Q: How does a binder grip a mostly helical surface where charged and polar side chains crowd around a few greasy ones? That is the problem on this cation transporter from Campylobacteraceae, possibly a single domain of it.

The target sequence is: MEITTKDVLRVISYCSLIHHINGRLRVRVSPSIKKELNGFSKAEIESYGHEIKSAIENFSGIKNVKVNKKVASVTIEYDSEILPKSFWDDLLNGKNADEAVVKFNQLIKESA

The starting nanobody is: EVQLVESGGGLVQAGGSLRLSCVASGITDDLFIMAWYRQPPGNERDWVATIKISGTNYADSVKGRFTVSRDNAKNTLYLQMNSLEPEDTATYYCWDALNQIWGQGTLVTVSS

This is the structural model for those sequences.
């Protein structure tokens, strides 16, 4: 599987920052993201979500990913020497997205 | 492709207000993240504000004075600038994250 810039930016566009310190990022996912799921079966949604979580967990430099569905938040603990704080801050604003996607795809391949 | 054209710049007295527009043309259904930047004379381009599906985010220097909004029916991004100060003098640029394209800019001059 290869992640595209369009896919990343679409997902990021639903995210808002809760808290970000060096090595730990927490974002809230807007409930409006559910409209992206129209036209998918329950099985497809579960499979797609599994692939996304697995892709993130396979990144070199990701230490932990925690999803709290009750409050619609995601917490990512990361190695700031591999993925600096500025990398995440840029991504949340859509900056340098092409470079970030190249990096994500490289890290996924190196972890396989 | 996508093209961005800014307008609404001009000369304004300190304390005044101005509204900038950025009209997007072409394939515009993937403009998930857009932003305003500004380049003061002789300086680097500085981030001003970002708009996403989840909401808006502002540089500290403009919080409370500037507001970004979007009219999807007109494919237009707006920047409402209030309480303008001479240090707000700059060429203002609209930016699209997916295509990483800039408009040609619109000059705002704030006189004391």
């Amino acid at each position: 599987m290869e992640i595209t810039t369009k896919d990343v930016l679409r997902v990021i566009s639903y995210c808002s920052l809760i808290h970000h310190i060096n090595g730990r990022l927490r974002v809230r996912v807007s409930p409006s993201i559910k409209k992206e799921l129209n036209g998918f079966s329950k099985a497809e949604i579960e499979s797609y979500g599994h692939e996304i979580k697995s892709a993130i967990e396979n990144f070199s430099g990701i230490k932990n990913v925690k999803v709290n569905k009750k409050v619609a938040s995601v917490t990512i603990e990361y190695d700031s020497e591999i993925l600096p704080k500025s990398f995440w801050d840029d991504l949340l604003n859509g900056k340098n997205a092409d470079e970030a996607v190249v990096k994500f795809n490289q890290l996924i391949k190196e972890s396989a | 492709e996508v093209q961005l054209v800014e307008s609404g710049g001009g000369l304004v007295q300190a304390g005044g207000s101005l509204r900038l527009s950025c009209v997007a043309s072409g394939i515009t259904d993937d403009l998930f993240i857009m932003a305003w930047y500004r380049q003061p004379p002789g300086n680097e381009r500085d981030w001003v504000a970002t708009i996403k599906i989840s909401g808006t985010n502002y540089a500290d220097s403009v919080k409370g004075r500037f507001t970004v909004s979007r009219d999807n029916a007109k494919n237009t991004l707006y920047l409402q600038m209030n309480s303008l100060e001479p240090e707000d003098t700059a060429t203002y640029y609209c930016w699209d994250a997916l295509n990483q394209i800039w408009g040609q800019g619109t000059l705002v001059t704030v006189s004391s």

A: It must cover nonpolar surface without leaving buried polar groups unpaired. At the start, binder D30 pairs with target K6, while binder F32, I33 and L98 lie against target R10, S13 and K6/L9 respectively. Binder residues 52–54 hydrogen-bond to the target backbone. Numbering is sequential along each chain, with no antibody scheme. Nothing here has been made or measured, so every structure and outcome is a prediction.

Q: What does the swap I33F do in the binder's CDR1?

A: Predicted binding is stronger. Isoleucine reaches only target S13, whereas phenylalanine also spans L9, I12, N93 and G94, probably filling space between two stretches of the target. The binder shifts, losing the D30 salt bridge but pairing its D29 with target R10. This variant becomes the parent sequence.

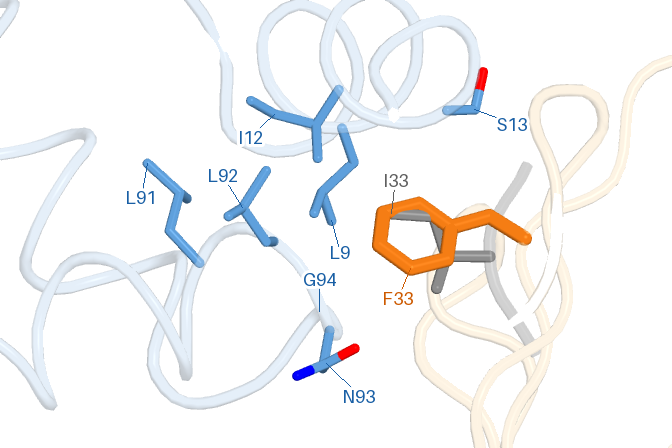
I33F near target L9, I12, S13 and N93, with the old side chain gray, the new one orange and target residues blue. Throughout, dashed lines are the polar contacts of just the one model drawn; only those that persist from model to model count as bonds in the text.

Q: How about F33M+K52F+S54G+Q100L?

A: Predicted binding is far weaker. No reliable pose emerges, so the new contacts are unknown. The variant removes the F33 ring and alters binder K52 and S54, which both bond to the target backbone, but no single swap can be blamed.

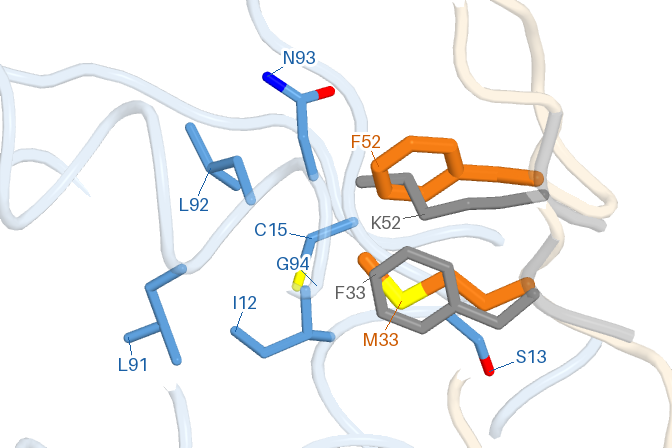
F33M and K52F overlaid on the parent's pose, near target I12, S13, C15 and L92.

Q: And just K52F+S54G, in CDR2?

A: Again predicted binding is much weaker, with no dependable placement, so this pair alone is enough to do harm. In the parent, binder K52 bonds to the backbone of target I12, C15 and L92, and binder S54 to that of S13 and C15.

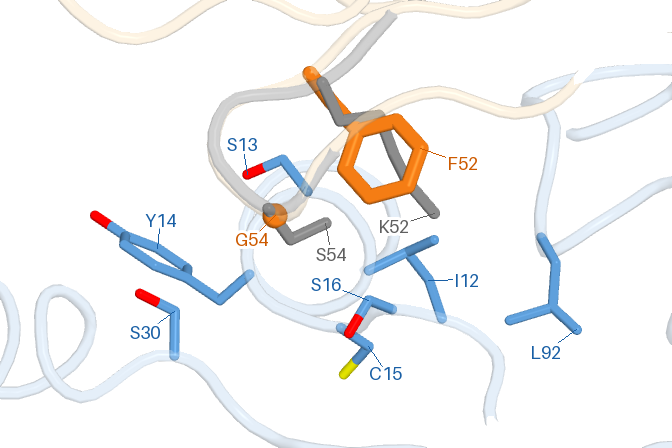
K52F and S54G near target I12, S13, Y14 and C15.

Q: What about K52F alone?

A: Predicted binding is essentially unchanged, and the parent stays. In a shifted pose, the ring covers target S13, L92, N93 and G94, apparently offsetting the lysine's lost hydrogen bonds. That implicates S54G in the previous variant, at least alongside F52, perhaps because glycine loosens the loop.

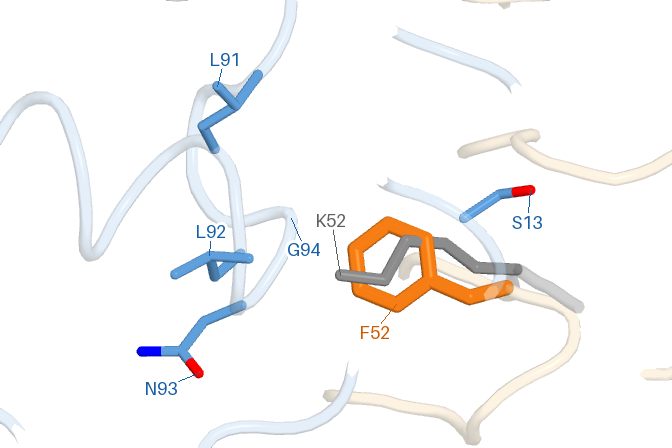
K52F near target S13, L92, N93 and G94.

Q: What happens with D29P+D30F+L31K+F33D?

A: This gives far weaker predicted binding. Binder positions 29 and 30 lose their salt bridges to target R10 and K35, and binder K31 only grazes the target. Aspartate at 33 keeps just target S13, and its charge probably suits the ring's former niche poorly.

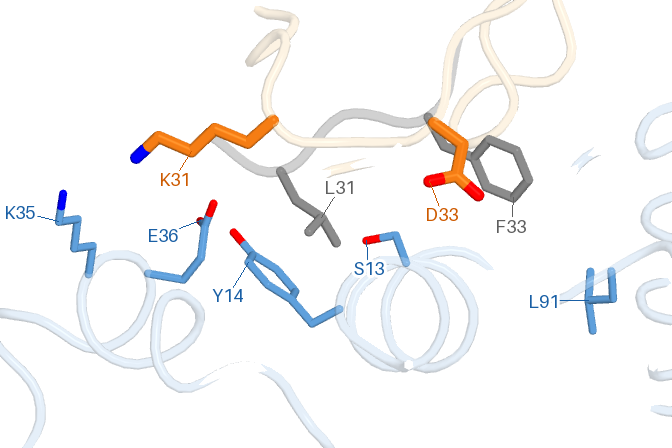
F33D and L31K near target S13, Y14, K35 and E36.

Q: How does K52S+L98I fare?

A: It is predicted to bind more weakly. The short serine bonds to the backbone of target S13 instead of the lysine's partners. In CDR3, isoleucine keeps target R10 but loses L9. Either loss of reach could be responsible.

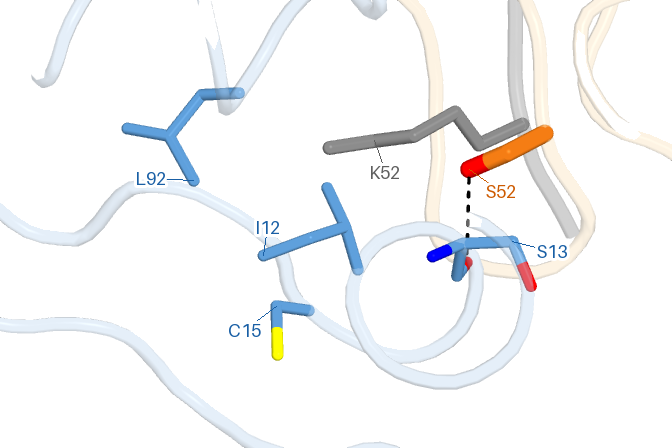
K52S near target I12, S13, C15 and L92.

Q: And L31N+K52F+A97F+L98F?

A: Predicted binding becomes much weaker. The new rings all find target surface, but binder N31 gives up the leucine's hold on target R10, S13 and Y14. As the pose moves, binder F33 also leaves target N93 and G94. Added bulk may disturb the overall fit.

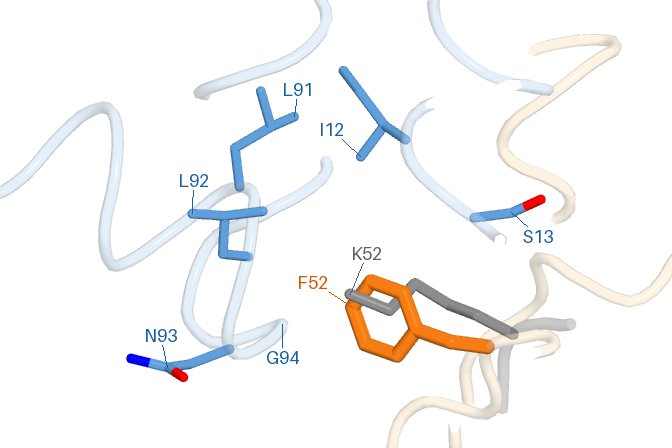
K52F near target S13, L92 and N93.

Q: What does L31E do?

A: The variant shows weaker predicted binding. Glutamate gains a salt bridge to target R10, but loses S13 and sits near the target's negative E36. Repulsion and the cost of shedding water may outweigh the new pairing.

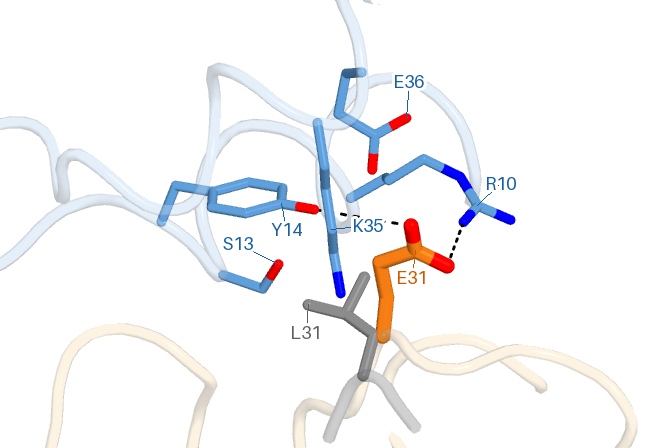
L31E near target R10, Y14 and E36.

Q: What about F33L+I53P?

A: Far weaker binding is predicted. Leucine merely brushes target S13, leaving the ring's other partners, and binder L31 loses its contacts as the pose shifts. Proline still touches target S13 and Y14, so the missing ring is the likelier cause, though proline may also distort CDR2.

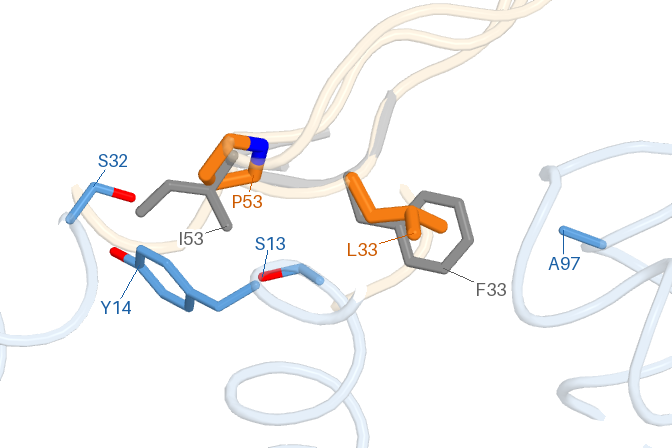
F33L and I53P near target S13 and Y14.

Q: How about D29I+N57Y+L98K+Q100D?

A: Predicted binding is weaker. Binder Y57 settles against target N93, and D100 makes little contact. Isoleucine at 29 cannot keep the salt bridge to target R10, although binder D30 takes it over. Lysine at 98 leaves target L9 and brings positive charge near R10, a plausible penalty.

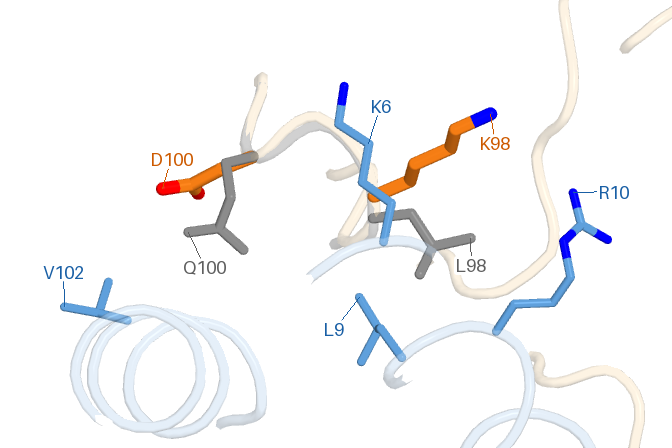
L98K and Q100D near target K6, L9, R10 and V102.

Q: And F33R by itself?

A: Predicted binding turns far weaker, and no trustworthy pose remains. Arginine is large but charged, so it probably cannot replace a ring lying against the target's nonpolar L9 and I12.

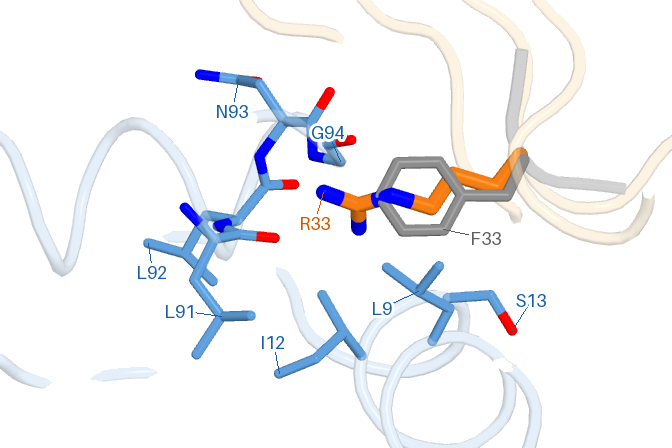
F33R overlaid on the parent's pose, near target L9, I12, S13 and N93.

Q: What comes of L31I+K52Y?

A: The pair yields weaker predicted binding. Binder I31 keeps target R10 but loses S13 and Y14. Tyrosine retains the backbone bond to target L92 while dropping those to I12 and C15, and seems to cover too little new surface in return.

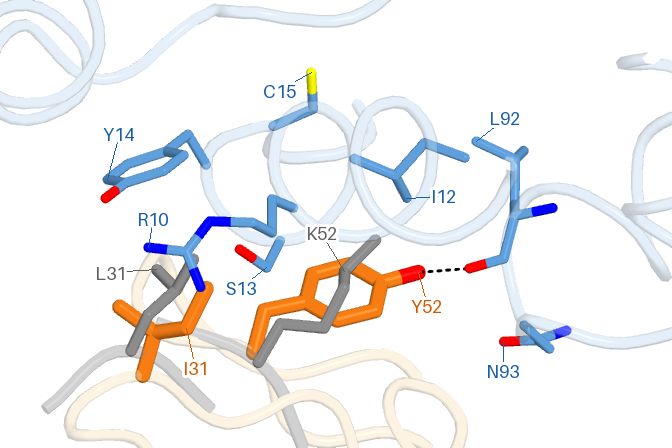
K52Y and L31I near target R10, S13, Y14 and L92.

Q: What about K52F+I53V+S54V+N57F?

A: Predicted binding is stronger, making this the new parent sequence. Binder F52 lies against target I12, S13, L92 and G94, and F57 turns a faint touch on N93 into firmer contact. Both valines touch target Y14 and bond backbone to backbone with S13. The pose shifts, taking binder L31 off the target and letting D29 reach K6. The valines may hold the loop in shape for the rings, but the credit belongs to the set.

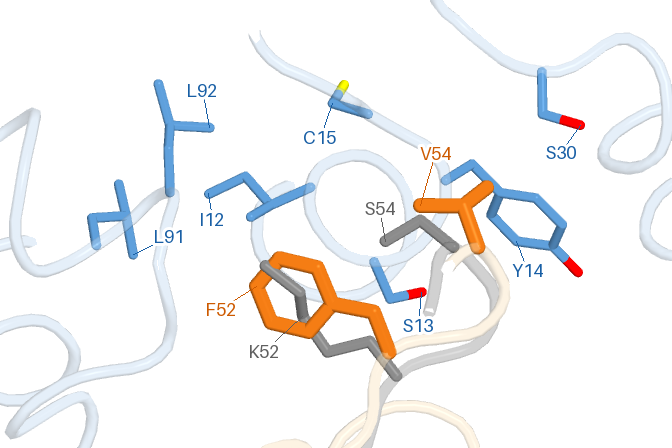
K52F and S54V near target I12, S13, Y14 and L92.

Q: And F32E+L98F on that parent?

A: Stronger binding is predicted, and both swaps are carried forward. Binder F32 rested on target E36, whereas glutamate pairs with target R10 and hydrogen-bonds to Y14, despite the like charge of E36 nearby. Binder F98 meets the same target K6, L9 and R10 as leucine did, perhaps more fully. Their contributions cannot be separated.

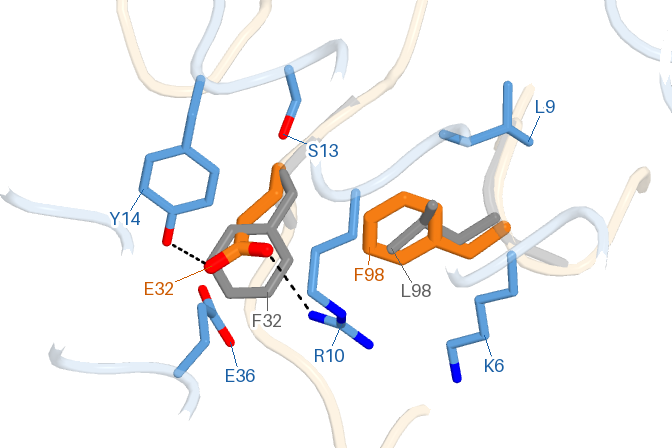
F32E and L98F near target K6, L9, R10, Y14 and E36.

Q: What does D29G+V53T+W95Q+F98L do?

A: It leaves predicted binding far weaker. Glycine forfeits the salt bridges to target K6 and R10, and threonine loses the backbone bond to S13. Glutamine abandons the tryptophan's patch on target A97, D98 and V101, while leucine keeps only K6. The damage may well be shared.

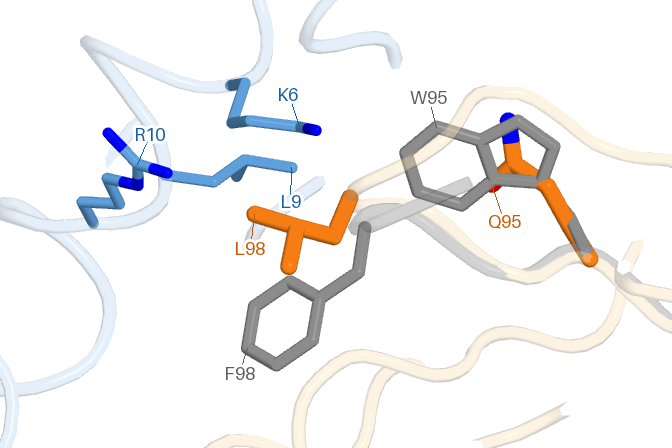
F98L and W95Q with target K6, L9 and R10.

Q: How about F57Y+F98N?

A: Much weaker binding is the prediction. Tyrosine still rests on target N93, but asparagine retains only K6, losing L9 and R10. That points toward binder position 98, where a small polar group probably cannot cover the leucine and the arginine's carbon chain.

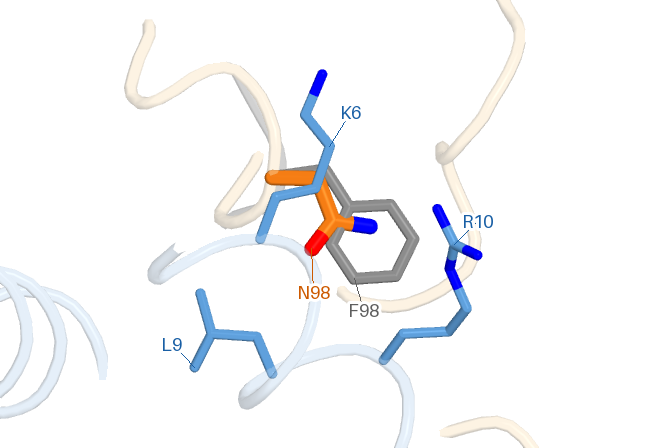
F98N near target K6, L9 and R10.

Q: And D29G+W95M?

A: Predicted binding is far weaker here too. The salt bridges from binder position 29 disappear, and methionine only skims target D98, where tryptophan also covered A97 and V101. Binder F33 slips off target L9 and A97 as well. Either swap could drive the loss.

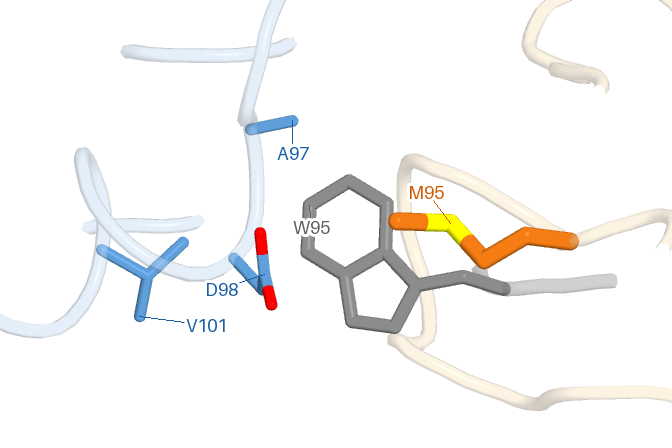
W95M near target A97, D98 and V101.

Q: Which design comes out best overall?

A: The one carrying F32E+I33F+K52F+I53V+S54V+N57F+L98F. Its predicted binding is far stronger than the starting nanobody's, and its interface is modelled with confidence.

Its sequence is: EVQLVESGGGLVQAGGSLRLSCVASGITDDLEFMAWYRQPPGNERDWVATIFVVGTFYADSVKGRFTVSRDNAKNTLYLQMNSLEPEDTATYYCWDAFNQIWGQGTLVTVSS

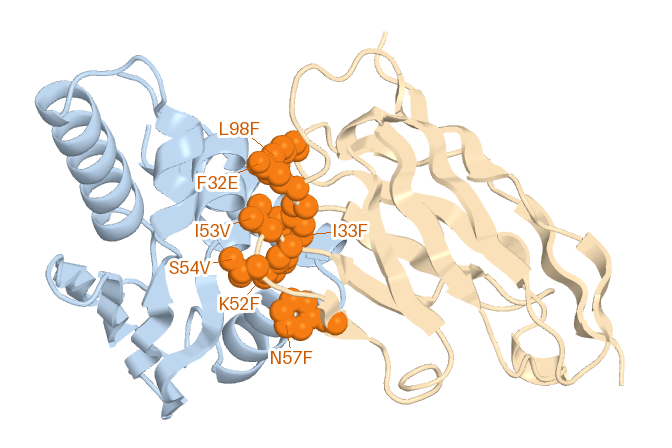
The whole final complex, with the target pale blue, the binder pale orange and side chains that differ from the start as orange spheres.

Q: What does this target want from a binder?

A: The predictions favor aromatic cover with well-placed acids at the edge. Phenylalanine at binder position 33, against target L9 and S13, has the clearest support from single swaps. The other rings are supported only in combination: binder F52 over target I12, S13 and G94, F57 on N93, W95 on A97, D98 and V101, and F98 along K6, L9 and R10.

Polar contacts complete the modelled interface. Binder D29 pairs with target K6 and R10, binder E32 with R10, and the backbones of binder V53 and V54 bond to target S13. The binder's framework contributes too, with Y37 on target D98 and W47 on G94 and K95.

The predictions argue against charge at binder position 33, glycine at 54 beside F52, small polar or positive side chains at 98, and removing D29 and W95 together. An acid near target R10 is not automatically a gain: glutamate weakens predicted binding at binder position 31, yet belongs to the best design at 32.